# Nanobody changes against the acidic, aromatic face of a YbjN domain

## The problem at this site

The target is a YbjN domain-containing protein from Alphaproteobacteria; the sequence here may be one domain of it.

Target sequence: MSTLLSSVEIRDNNPLDIVERVAGAADIPFERYNEEELLAAHYTGPWCEYEMWFAYSAEVDALEFRCGYDMKVPDERLADIHGLLALINENLWLGHFDLRQDERRPTWRHTFIFRGAPQPAEAQIEDVLGIALQECNRFYPAFQHVIWAGKSPREALDSALFETAGEA

The binder is a nanobody, numbered sequentially along its chain.

Starting design: QVQLVESGGGLVQAEGSLRLSCLVSGDGLGLGFLGWYRQAPGKQREFVARILSWGSIKYADSVRGRFTISKDNSKKTLYLQMGSLQPEDTAVYYCRLIRFGEYWGQGTQVTVSS

The two are predicted to dock like this:
Amino acid sequence: MSTLLSSVEIRDNNPLDIVERVAGAADIPFERYNEEELLAAHYTGPWCEYEMWFAYSAEVDALEFRCGYDMKVPDERLADIHGLLALINENLWLGHFDLRQDERRPTWRHTFIFRGAPQPAEAQIEDVLGIALQECNRFYPAFQHVIWAGKSPREALDSALFETAGEA
Amino acid sequence: QVQLVESGGGLVQAEGSLRLSCLVSGDGLGLGFLGWYRQAPGKQREFVARILSWGSIKYADSVRGRFTISKDNSKKTLYLQMGSLQPEDTAVYYCRLIRFGEYWGQGTQVTVSS
């Protein structure tokens, strides 16, 4: 006599469907690669184009999100960028910036895990998208200052926070 | 611009192994989201495997456990190690790069004889 529980098998929905709905409402048109279980989009930020990806890993019930800058870190600036990452990430409450050596592209990322639980809700997806854009908009100048202005990580962070704080 | 060149195809007996390579060249484009696809005679092109820039991998069900995708960023090369090959794996295999656009290689023929 538990027919309702057995008849409500929720796993027919793909969490990427939820992402598409949320992103569409925000006018972020992701391109969908169904068999690859990917969504990809370009977003025009205040400083540069962002490359955004959602990837669904059904085997482990995880939804990965990445938002990367349109920039590449040169070899001679890697040590300073690593230092900057540590300082920036200290200031984040959700997600983190990282830099893969094989890409050299600073990227904010966050992963939902939900095995044994419902897939992420629309509000959670909406929040992650908004936070990602806010943090990417906020910290891009710091990366620019290290890479192209030659500033130390602390100088670059201080300058970037002053610039974004002054935009009220 | 970006070019993808596959190699490593050939004729192999059932249960044999082959390793495919895909060299990515061009405007200093680093390795992005890379994948392998295949097209058997008279069939539509189908997904085989993909690897994301941070190492996340997905396989088609038909090849899981038998094929291994990998990449070597220093050599700008994507690999597909194919084991336990069956006649149904006979196809032209293509590599694909998905980054700010779509790039395909010309393909390499794999033929598995029974």

The site mixes two kinds of chemistry. Target acids crowd it: Glu35, Glu36 and Glu37 along one edge, Glu51 and Glu64 on strands, Asp102 and Glu103 in a loop. Among them lie greasy and aromatic patches, chiefly Tyr33, Leu38 and Trp53, while Arg66, Arg100 and Arg105 add local positive charge. A binder has to cover the patches and still give the charged groups suitable partners.

In the starting model, binder Arg50, Arg64 and Arg96 answer acids, Leu52 covers Leu38, and Trp54 lies among Glu64, Arg66 and Arg100. Each step below tests changes on the best design so far. All structures and effects on binding here come from computation; none has been measured at the bench.

## Step 1: L52Y

Leu52, in the second binding loop (CDR2), packs against target Leu38. The change replaces it with a larger, more polar aromatic side chain.

In silico, the L52Y variant's affinity declines relative to the best design so far, which stays in place. The model gives no dependable placement for Tyr52, so its contacts can't be read. Tyrosine's extra bulk may be hard to fit beside Leu38.

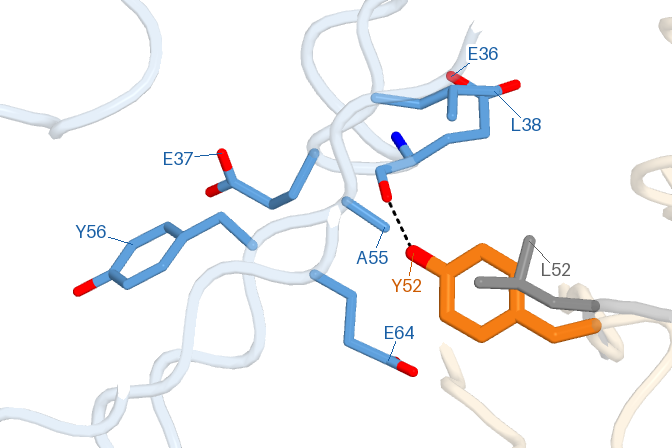
Close-up of L52Y, with the old side chain in gray, the new one in orange and target residues, including Glu37, Leu38 and Glu64, in blue. In every panel, a dashed line is a polar contact in that particular model; the text follows the consensus of the predictions, so the two can differ.

## Step 2: R50Y + L52M

Both changes fall in CDR2. The side chain of Arg50 hydrogen-bonds to the backbone of target Glu36 and lies against that residue; Leu52 covers Leu38. Tyrosine removes a positive charge, while methionine stays greasy but is more flexible.

Basically, R50Y + L52M pushes predicted binding downward, and the best design so far is unchanged. Neither new side chain is placed reliably. Losing Arg50's charge beside an acidic edge may hurt, but the pair can't be separated here.

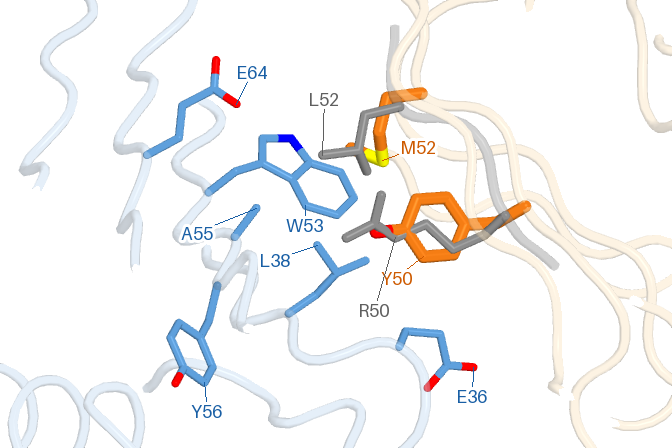
Close-up of R50Y and L52M, with target residues including Glu36, Leu38 and Trp53.

## Step 3: L52I

Position 52 changes again, this time from leucine to isoleucine. The two are equally greasy and equal in size, but isoleucine branches closer to the backbone. The contact at stake is still the one with Leu38.

Introduced into the best design so far, the L52I mutation is predicted to loosen binding to the target, so Leu52 stays. The new side chain's position is again uncertain. Since grease and size barely differ, side-chain shape may matter here.

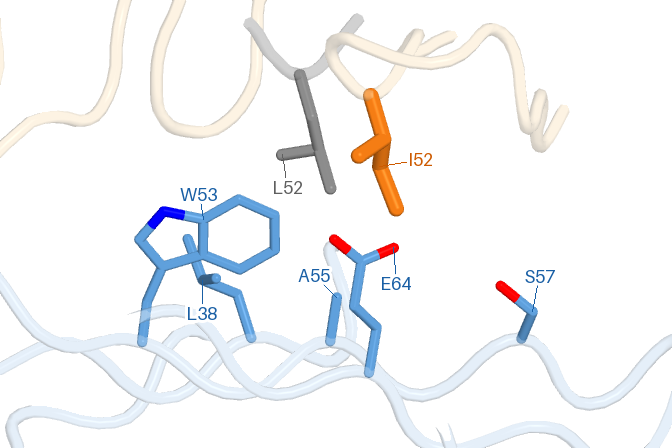
Close-up of L52I, with target residues including Leu38, Trp53 and Glu64.

## Step 4: S53Y + G55L

Ser53 in CDR2 hydrogen-bonds to target Glu103 and packs on it, and its backbone hydrogen-bonds to Arg100. Gly55, nearby in the same loop, has no steady contact with the target. Both changes add considerable bulk.

With S53Y + G55L introduced, the predicted affinity of the binder for the target falls, and neither change is kept. The model can't say with confidence where the new side chains go. Two larger residues may crowd a small loop, though either one could be responsible.

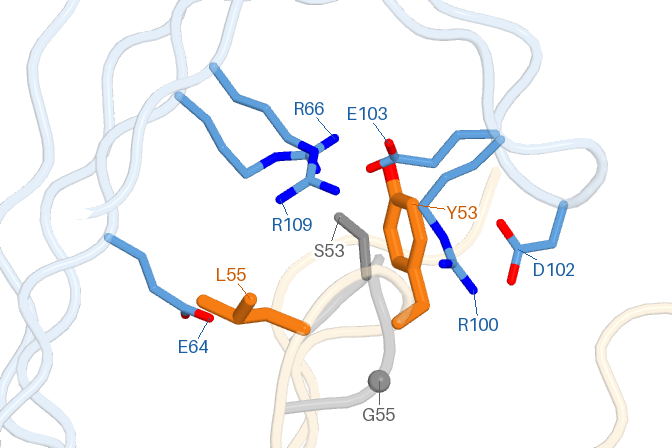
Close-up of S53Y and G55L, with the variant laid onto the earlier design's pose and target residues including Glu64, Arg100 and Glu103.

## Step 5: G30N + F33M

These changes are in the first binding loop (CDR1). Gly30 makes no steady contact, while Phe33 packs on target Trp53. Asparagine brings a polar side chain; methionine trades an aromatic ring for a flexible chain.

In silico, the G30N + F33M variant's affinity improves over the best design so far, and both changes are carried forward. Asn30's side chain hydrogen-bonds to the backbone of Asp102 and packs on that residue, while Met33 reaches Leu38 as well as Trp53. These added contacts may explain the gain, but the two shares are unknown.

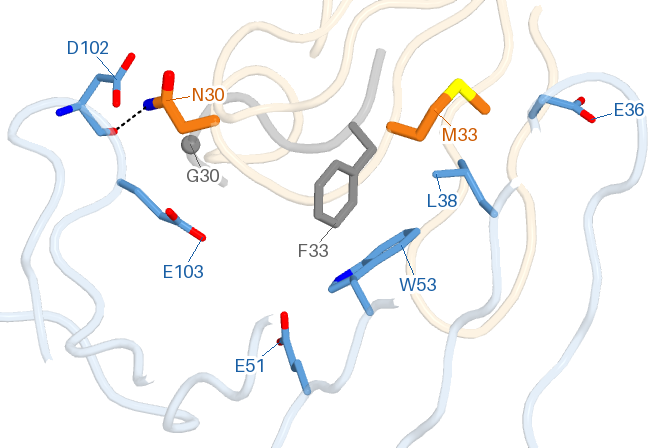
Close-up of G30N and F33M, with target residues including Leu38, Trp53 and Asp102.

## Step 6: L31Y + I98Y + F100W

Leu31 in CDR1 packs on target Glu103 and Arg105. In the third binding loop (CDR3), Ile98 covers Tyr33 and Trp53, and Phe100 sits against His42 and Glu51. All three become large aromatics.

Basically, L31Y + I98Y + F100W pushes predicted binding sharply downward, and the best design so far stands. None of the three has a trustworthy modelled position. So much added ring bulk may not fit together, but no single change can be blamed.

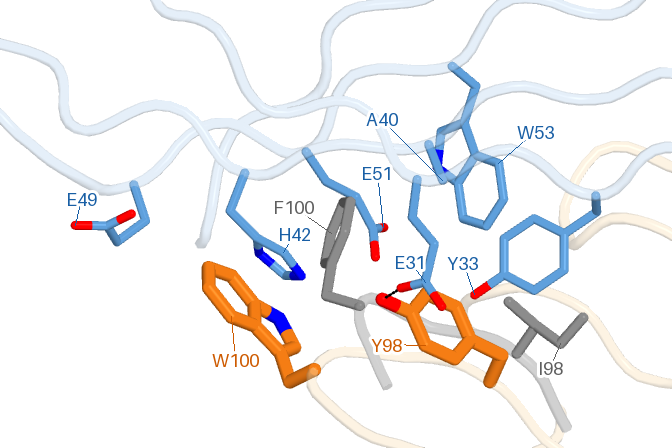
Close-up of I98Y and F100W, with target residues including Tyr33, His42 and Trp53.

## Step 7: N30Y + F100I

Asn30 holds the backbone of target Asp102, and Phe100 packs on His42 and Glu51. The changes put an aromatic at 30 and a smaller, aliphatic side chain at 100.

Introduced into the best design so far, N30Y + F100I is predicted to loosen binding to the target, so Asn30 and Phe100 remain. Tyr30 packs on Asp102 and Glu103 but lacks the hydrogen bond; Ile100 shifts to Ala40, Ala41 and His42. Binder Trp54 also loses its packing on Trp53 and Arg100, which may contribute to the decline.

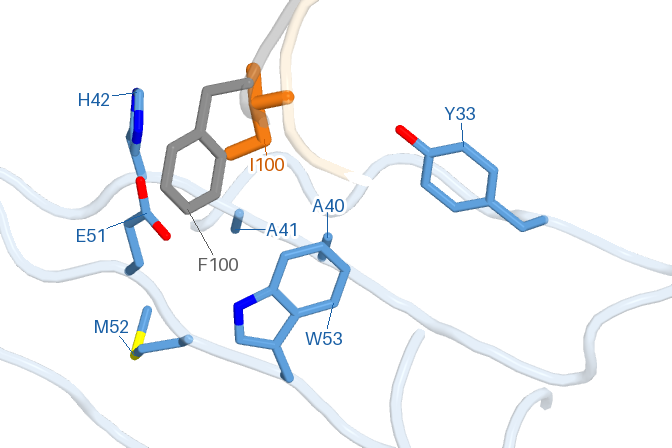
Close-up of F100I, with target residues including Ala40, His42 and Glu51.

## Step 8: L31R + I98V

Leu31 lies against target Glu103 and Arg105, and Ile98 against Tyr33 and Trp53. Arginine adds a long, positive side chain; valine is slightly smaller than isoleucine.

With L31R + I98V introduced, the predicted affinity of the binder for the target rises, and the pair joins the best design so far. Arg31 forms salt bridges with Glu51 and Asp70 and still packs on Glu103 and Arg105, despite the latter's like charge. Val98 keeps Tyr33 but loses Trp53. The new charge pairing may help, though the changes aren't tested apart.

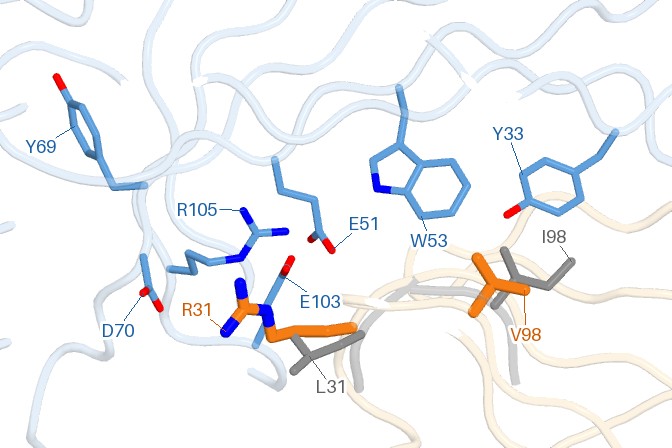
Close-up of L31R and I98V, with target residues including Glu51, Asp70 and Arg105.

## Step 9: R31S + V98I + E102D

This step removes Arg31, with its salt bridges to Glu51 and Asp70, in favor of a short polar side chain. It also returns isoleucine to 98, where valine packs on Tyr33, and shortens the acid at 102 in CDR3, which has no steady contact.

In silico, the R31S + V98I + E102D variant's affinity is on par with the best design so far, which is kept as it was. Ser31 only grazes Glu51, Glu103 and Arg105, while Ile98 regains Trp53. That regained greasy contact may offset the lost charge pairing.

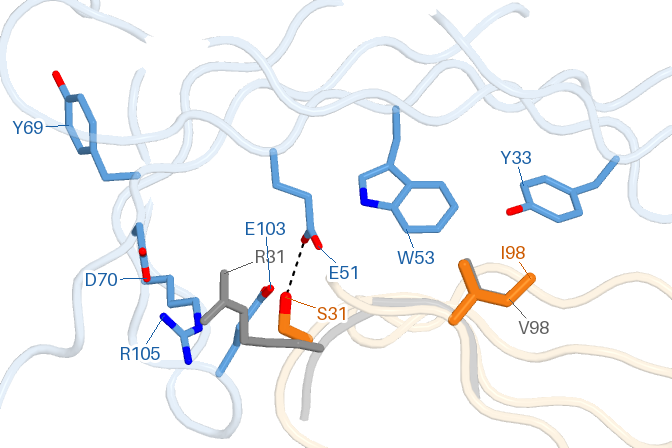
Close-up of R31S and V98I, with target residues including Trp53, Asp70 and Arg105.

## Step 10: F100K

Phe100 in CDR3 packs on target His42, and its backbone hydrogen-bonds to the same residue. The single change swaps a ring for a flexible, positively charged chain.

Basically, F100K pushes predicted binding upward, and Lys100 is carried forward. It still packs on His42 and gains a salt bridge with Glu49, although the backbone hydrogen bond is gone. A positive charge probably suits the acids around this position.

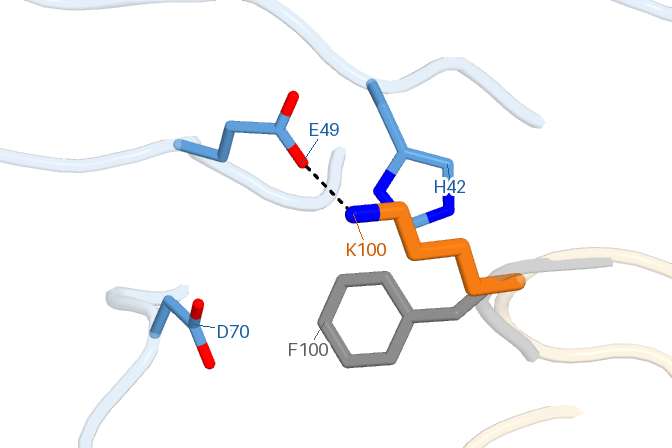
Close-up of F100K, with target residues His42, Glu49 and Asp70.

## Step 11: G32F

Gly32 in CDR1 has only a marginal contact with target Trp53. Phenylalanine could in principle offer that ring an aromatic partner, at the cost of much more bulk.

Introduced into the best design so far, the G32F mutation is predicted to loosen binding to the target by a wide margin, and Gly32 stays. Phe32 has no reliable position in the model. There may simply be no room for a large side chain here.

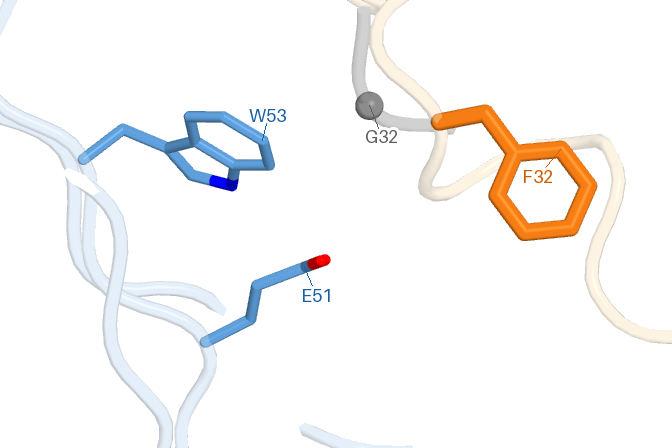
Close-up of G32F, with target residues Glu51 and Trp53.

## Step 12: R96K + K100F

Both changes are in CDR3. Arg96 packs on target Tyr33 and forms a salt bridge with Glu36; Lys100 packs on His42 and pairs with Glu49. One change keeps the positive charge, and the other removes it.

With R96K + K100F introduced, the predicted affinity of the binder for the target falls steeply, and both are dropped. Lys96 keeps Glu36 but loses Tyr33, while Phe100 packs on His42 and Glu51 without a salt bridge. The lost charge at 100 may weigh heavily, but the share due to R96K is open.

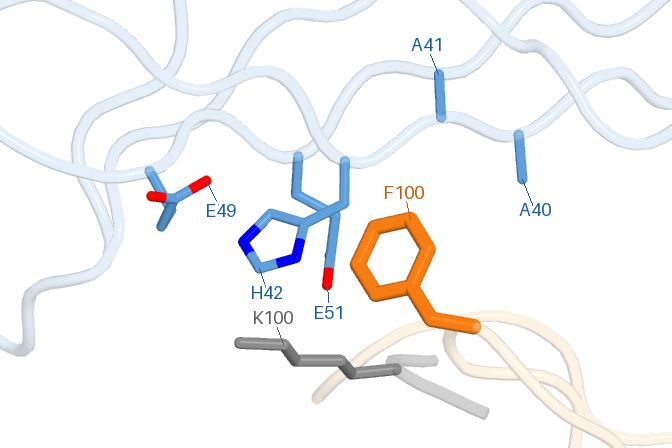
Close-up of K100F, with target residues including His42, Glu49 and Glu51.

## Step 13: G32A + W54D

Gly32 grazes target Trp53. Trp54, in CDR2, covers Trp53, Glu64, Arg66 and Arg100 and hydrogen-bonds to Glu64. Alanine is a small addition; aspartate replaces a broad ring with a short acid.

In silico, the G32A + W54D variant's affinity declines greatly relative to the best design so far, which remains unchanged. Neither new residue is placed with confidence. Aspartate offers far less surface and would bring negative charge toward Glu64, a plausible but unisolated cause.

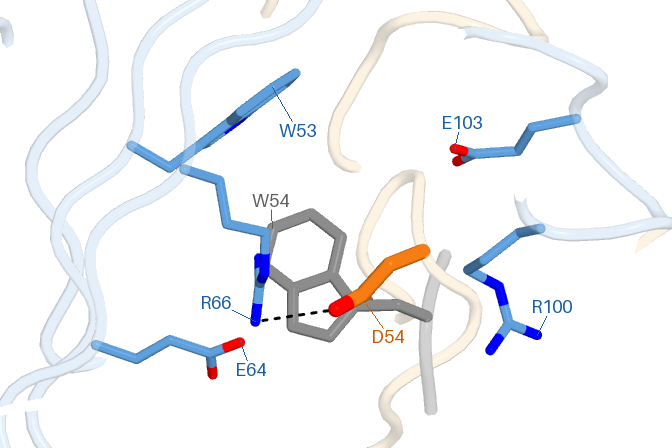
Close-up of W54D, with target residues including Trp53, Glu64 and Arg100.

## Step 14: W54F + R99L

Trp54 has the same broad set of contacts as before, including its hydrogen bond to Glu64. Arg99 in CDR3 touches the target through a backbone hydrogen bond to His42. The changes keep a ring at 54 and remove a charge at 99.

Basically, W54F + R99L pushes predicted binding far downward, so neither is kept. Phe54 retains all four packing contacts but not the hydrogen bond, which phenylalanine's side chain can't make. Leu99 keeps its backbone bond to His42. The lost polar contact may matter, though R99L could also contribute.

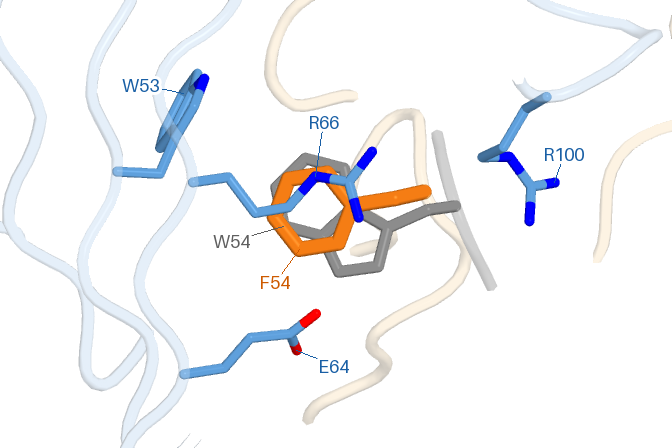
Close-up of W54F, with target residues Trp53, Glu64, Arg66 and Arg100.

## Step 15: R50H

Arg50 packs on target Glu36 and Leu38, and its side chain hydrogen-bonds to the backbone of Glu36. Histidine is shorter and usually carries little positive charge.

Introduced into the best design so far, the R50H mutation is predicted to loosen binding to the target severely, and Arg50 stays. His50 still packs on both residues but loses the hydrogen bond. Arginine's reach and charge are probably both useful beside this acidic edge.

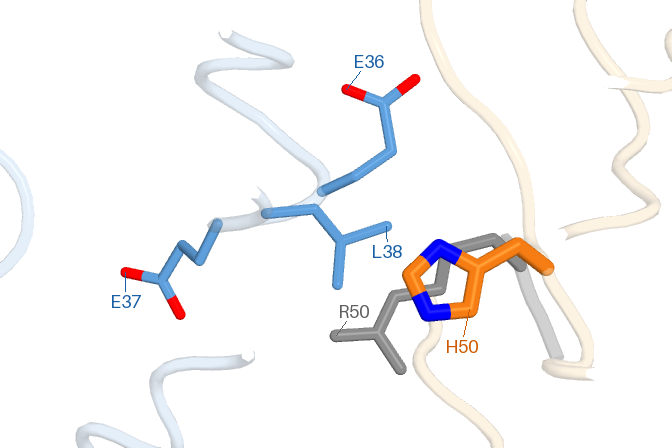
Close-up of R50H, with target residues Glu36, Glu37 and Leu38.

## Step 16: S56D + R99Y + E102D

Ser56 in CDR2 and Glu102 in CDR3 have no steady target contacts, while Arg99's backbone hydrogen-bonds to target His42. The changes add an acid at 56, a ring at 99 and a shorter acid at 102.

With S56D + R99Y + E102D introduced, the predicted affinity of the binder for the target rises, and all three are carried forward. Tyr99 packs on Glu51, Asp56 sits near the like-charged Glu64, and Asp102 still makes no steady contact. Elsewhere, some polar contacts appear and others vanish, so the contacts don't clearly explain the gain.

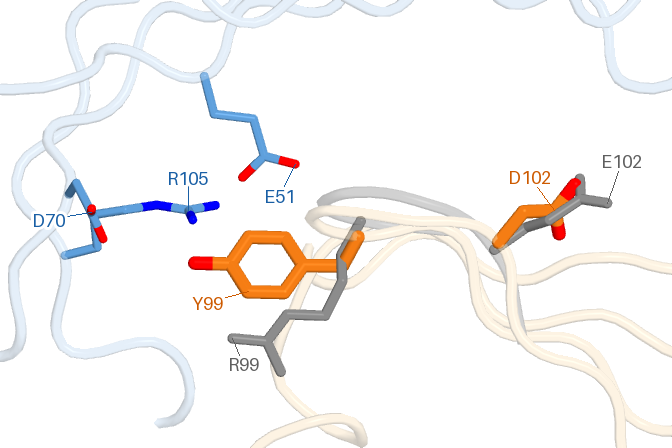
Close-up of R99Y and E102D, with target residues Glu51, Asp70 and Arg105.

## Step 17: R31L + R96I

Arg31's side chain now hydrogen-bonds to the backbone of target Glu103 and packs on Arg105, a like charge. Arg96 packs on Tyr33 and pairs with Glu36. Both become greasy.

In silico, the R31L + R96I variant's affinity declines relative to the best design so far, and both arginines stay. Leu31 keeps only Arg105, Ile96 has no steady contact, and Ser53 loses Glu103. Removing two positive charges probably suits this acidic surface poorly, but the shares aren't known.

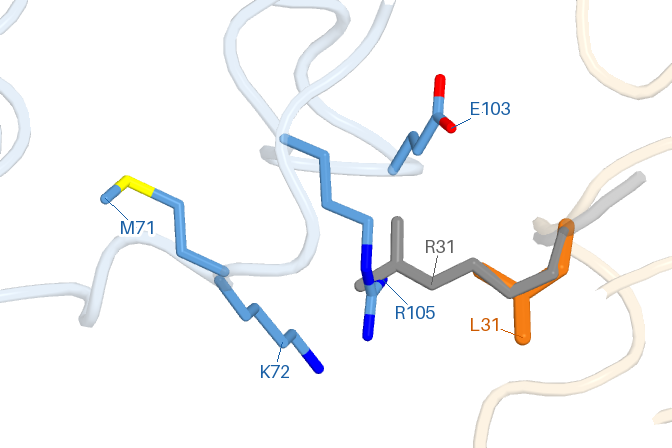
Close-up of R31L, with target residues Met71, Lys72, Glu103 and Arg105.

## The best design overall

The best design is the one reached with S56D + R99Y + E102D. It is predicted to bind far better than the starting design.

Final sequence: QVQLVESGGGLVQAEGSLRLSCLVSGDGLNRGMLGWYRQAPGKQREFVARILSWGDIKYADSVRGRFTISKDNSKKTLYLQMGSLQPEDTAVYYCRLVYKGDYWGQGTQVTVSS

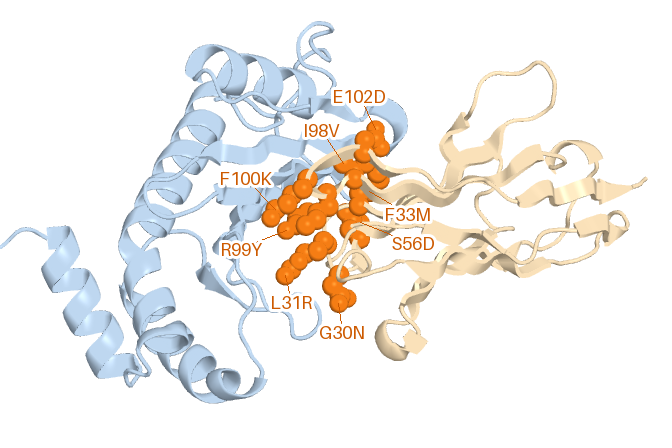
The whole final complex, with the target in pale blue, the binder in pale orange and side chains that differ from the start as orange spheres.

## What this target wants from a binder

The predictions favor positive side chains facing the target's acids. Arg50 has the clearest case beside Glu36: histidine alone is much worse, and tyrosine fares badly in a pair. Lys100 improves on phenylalanine by itself, and in the final model it packs on His42 and pairs with Asp70. Arg96, which joins Tyr33 and Glu36, looks worth keeping, though its replacements are only tested alongside others. Arg31 is less certain, since serine there holds level in combination.

The greasy patches want a close fit. Leu52 suits Leu38 better than tyrosine or isoleucine does, and Trp54 looks valuable for combining broad packing with a hydrogen bond to Glu64. Met33 and Asn30 arrive together and extend the contacts to Leu38 and Asp102, so their credit is shared. Either valine or isoleucine appears workable at 98.

What to avoid is bulk at Gly32, where phenylalanine alone is very costly, and probably large residues at 53 and 55 together. Loss of positive charge at 50 or 100 also looks unwise. The benefit of Asp56, Tyr99 and Asp102 belongs to the trio until each is tested alone.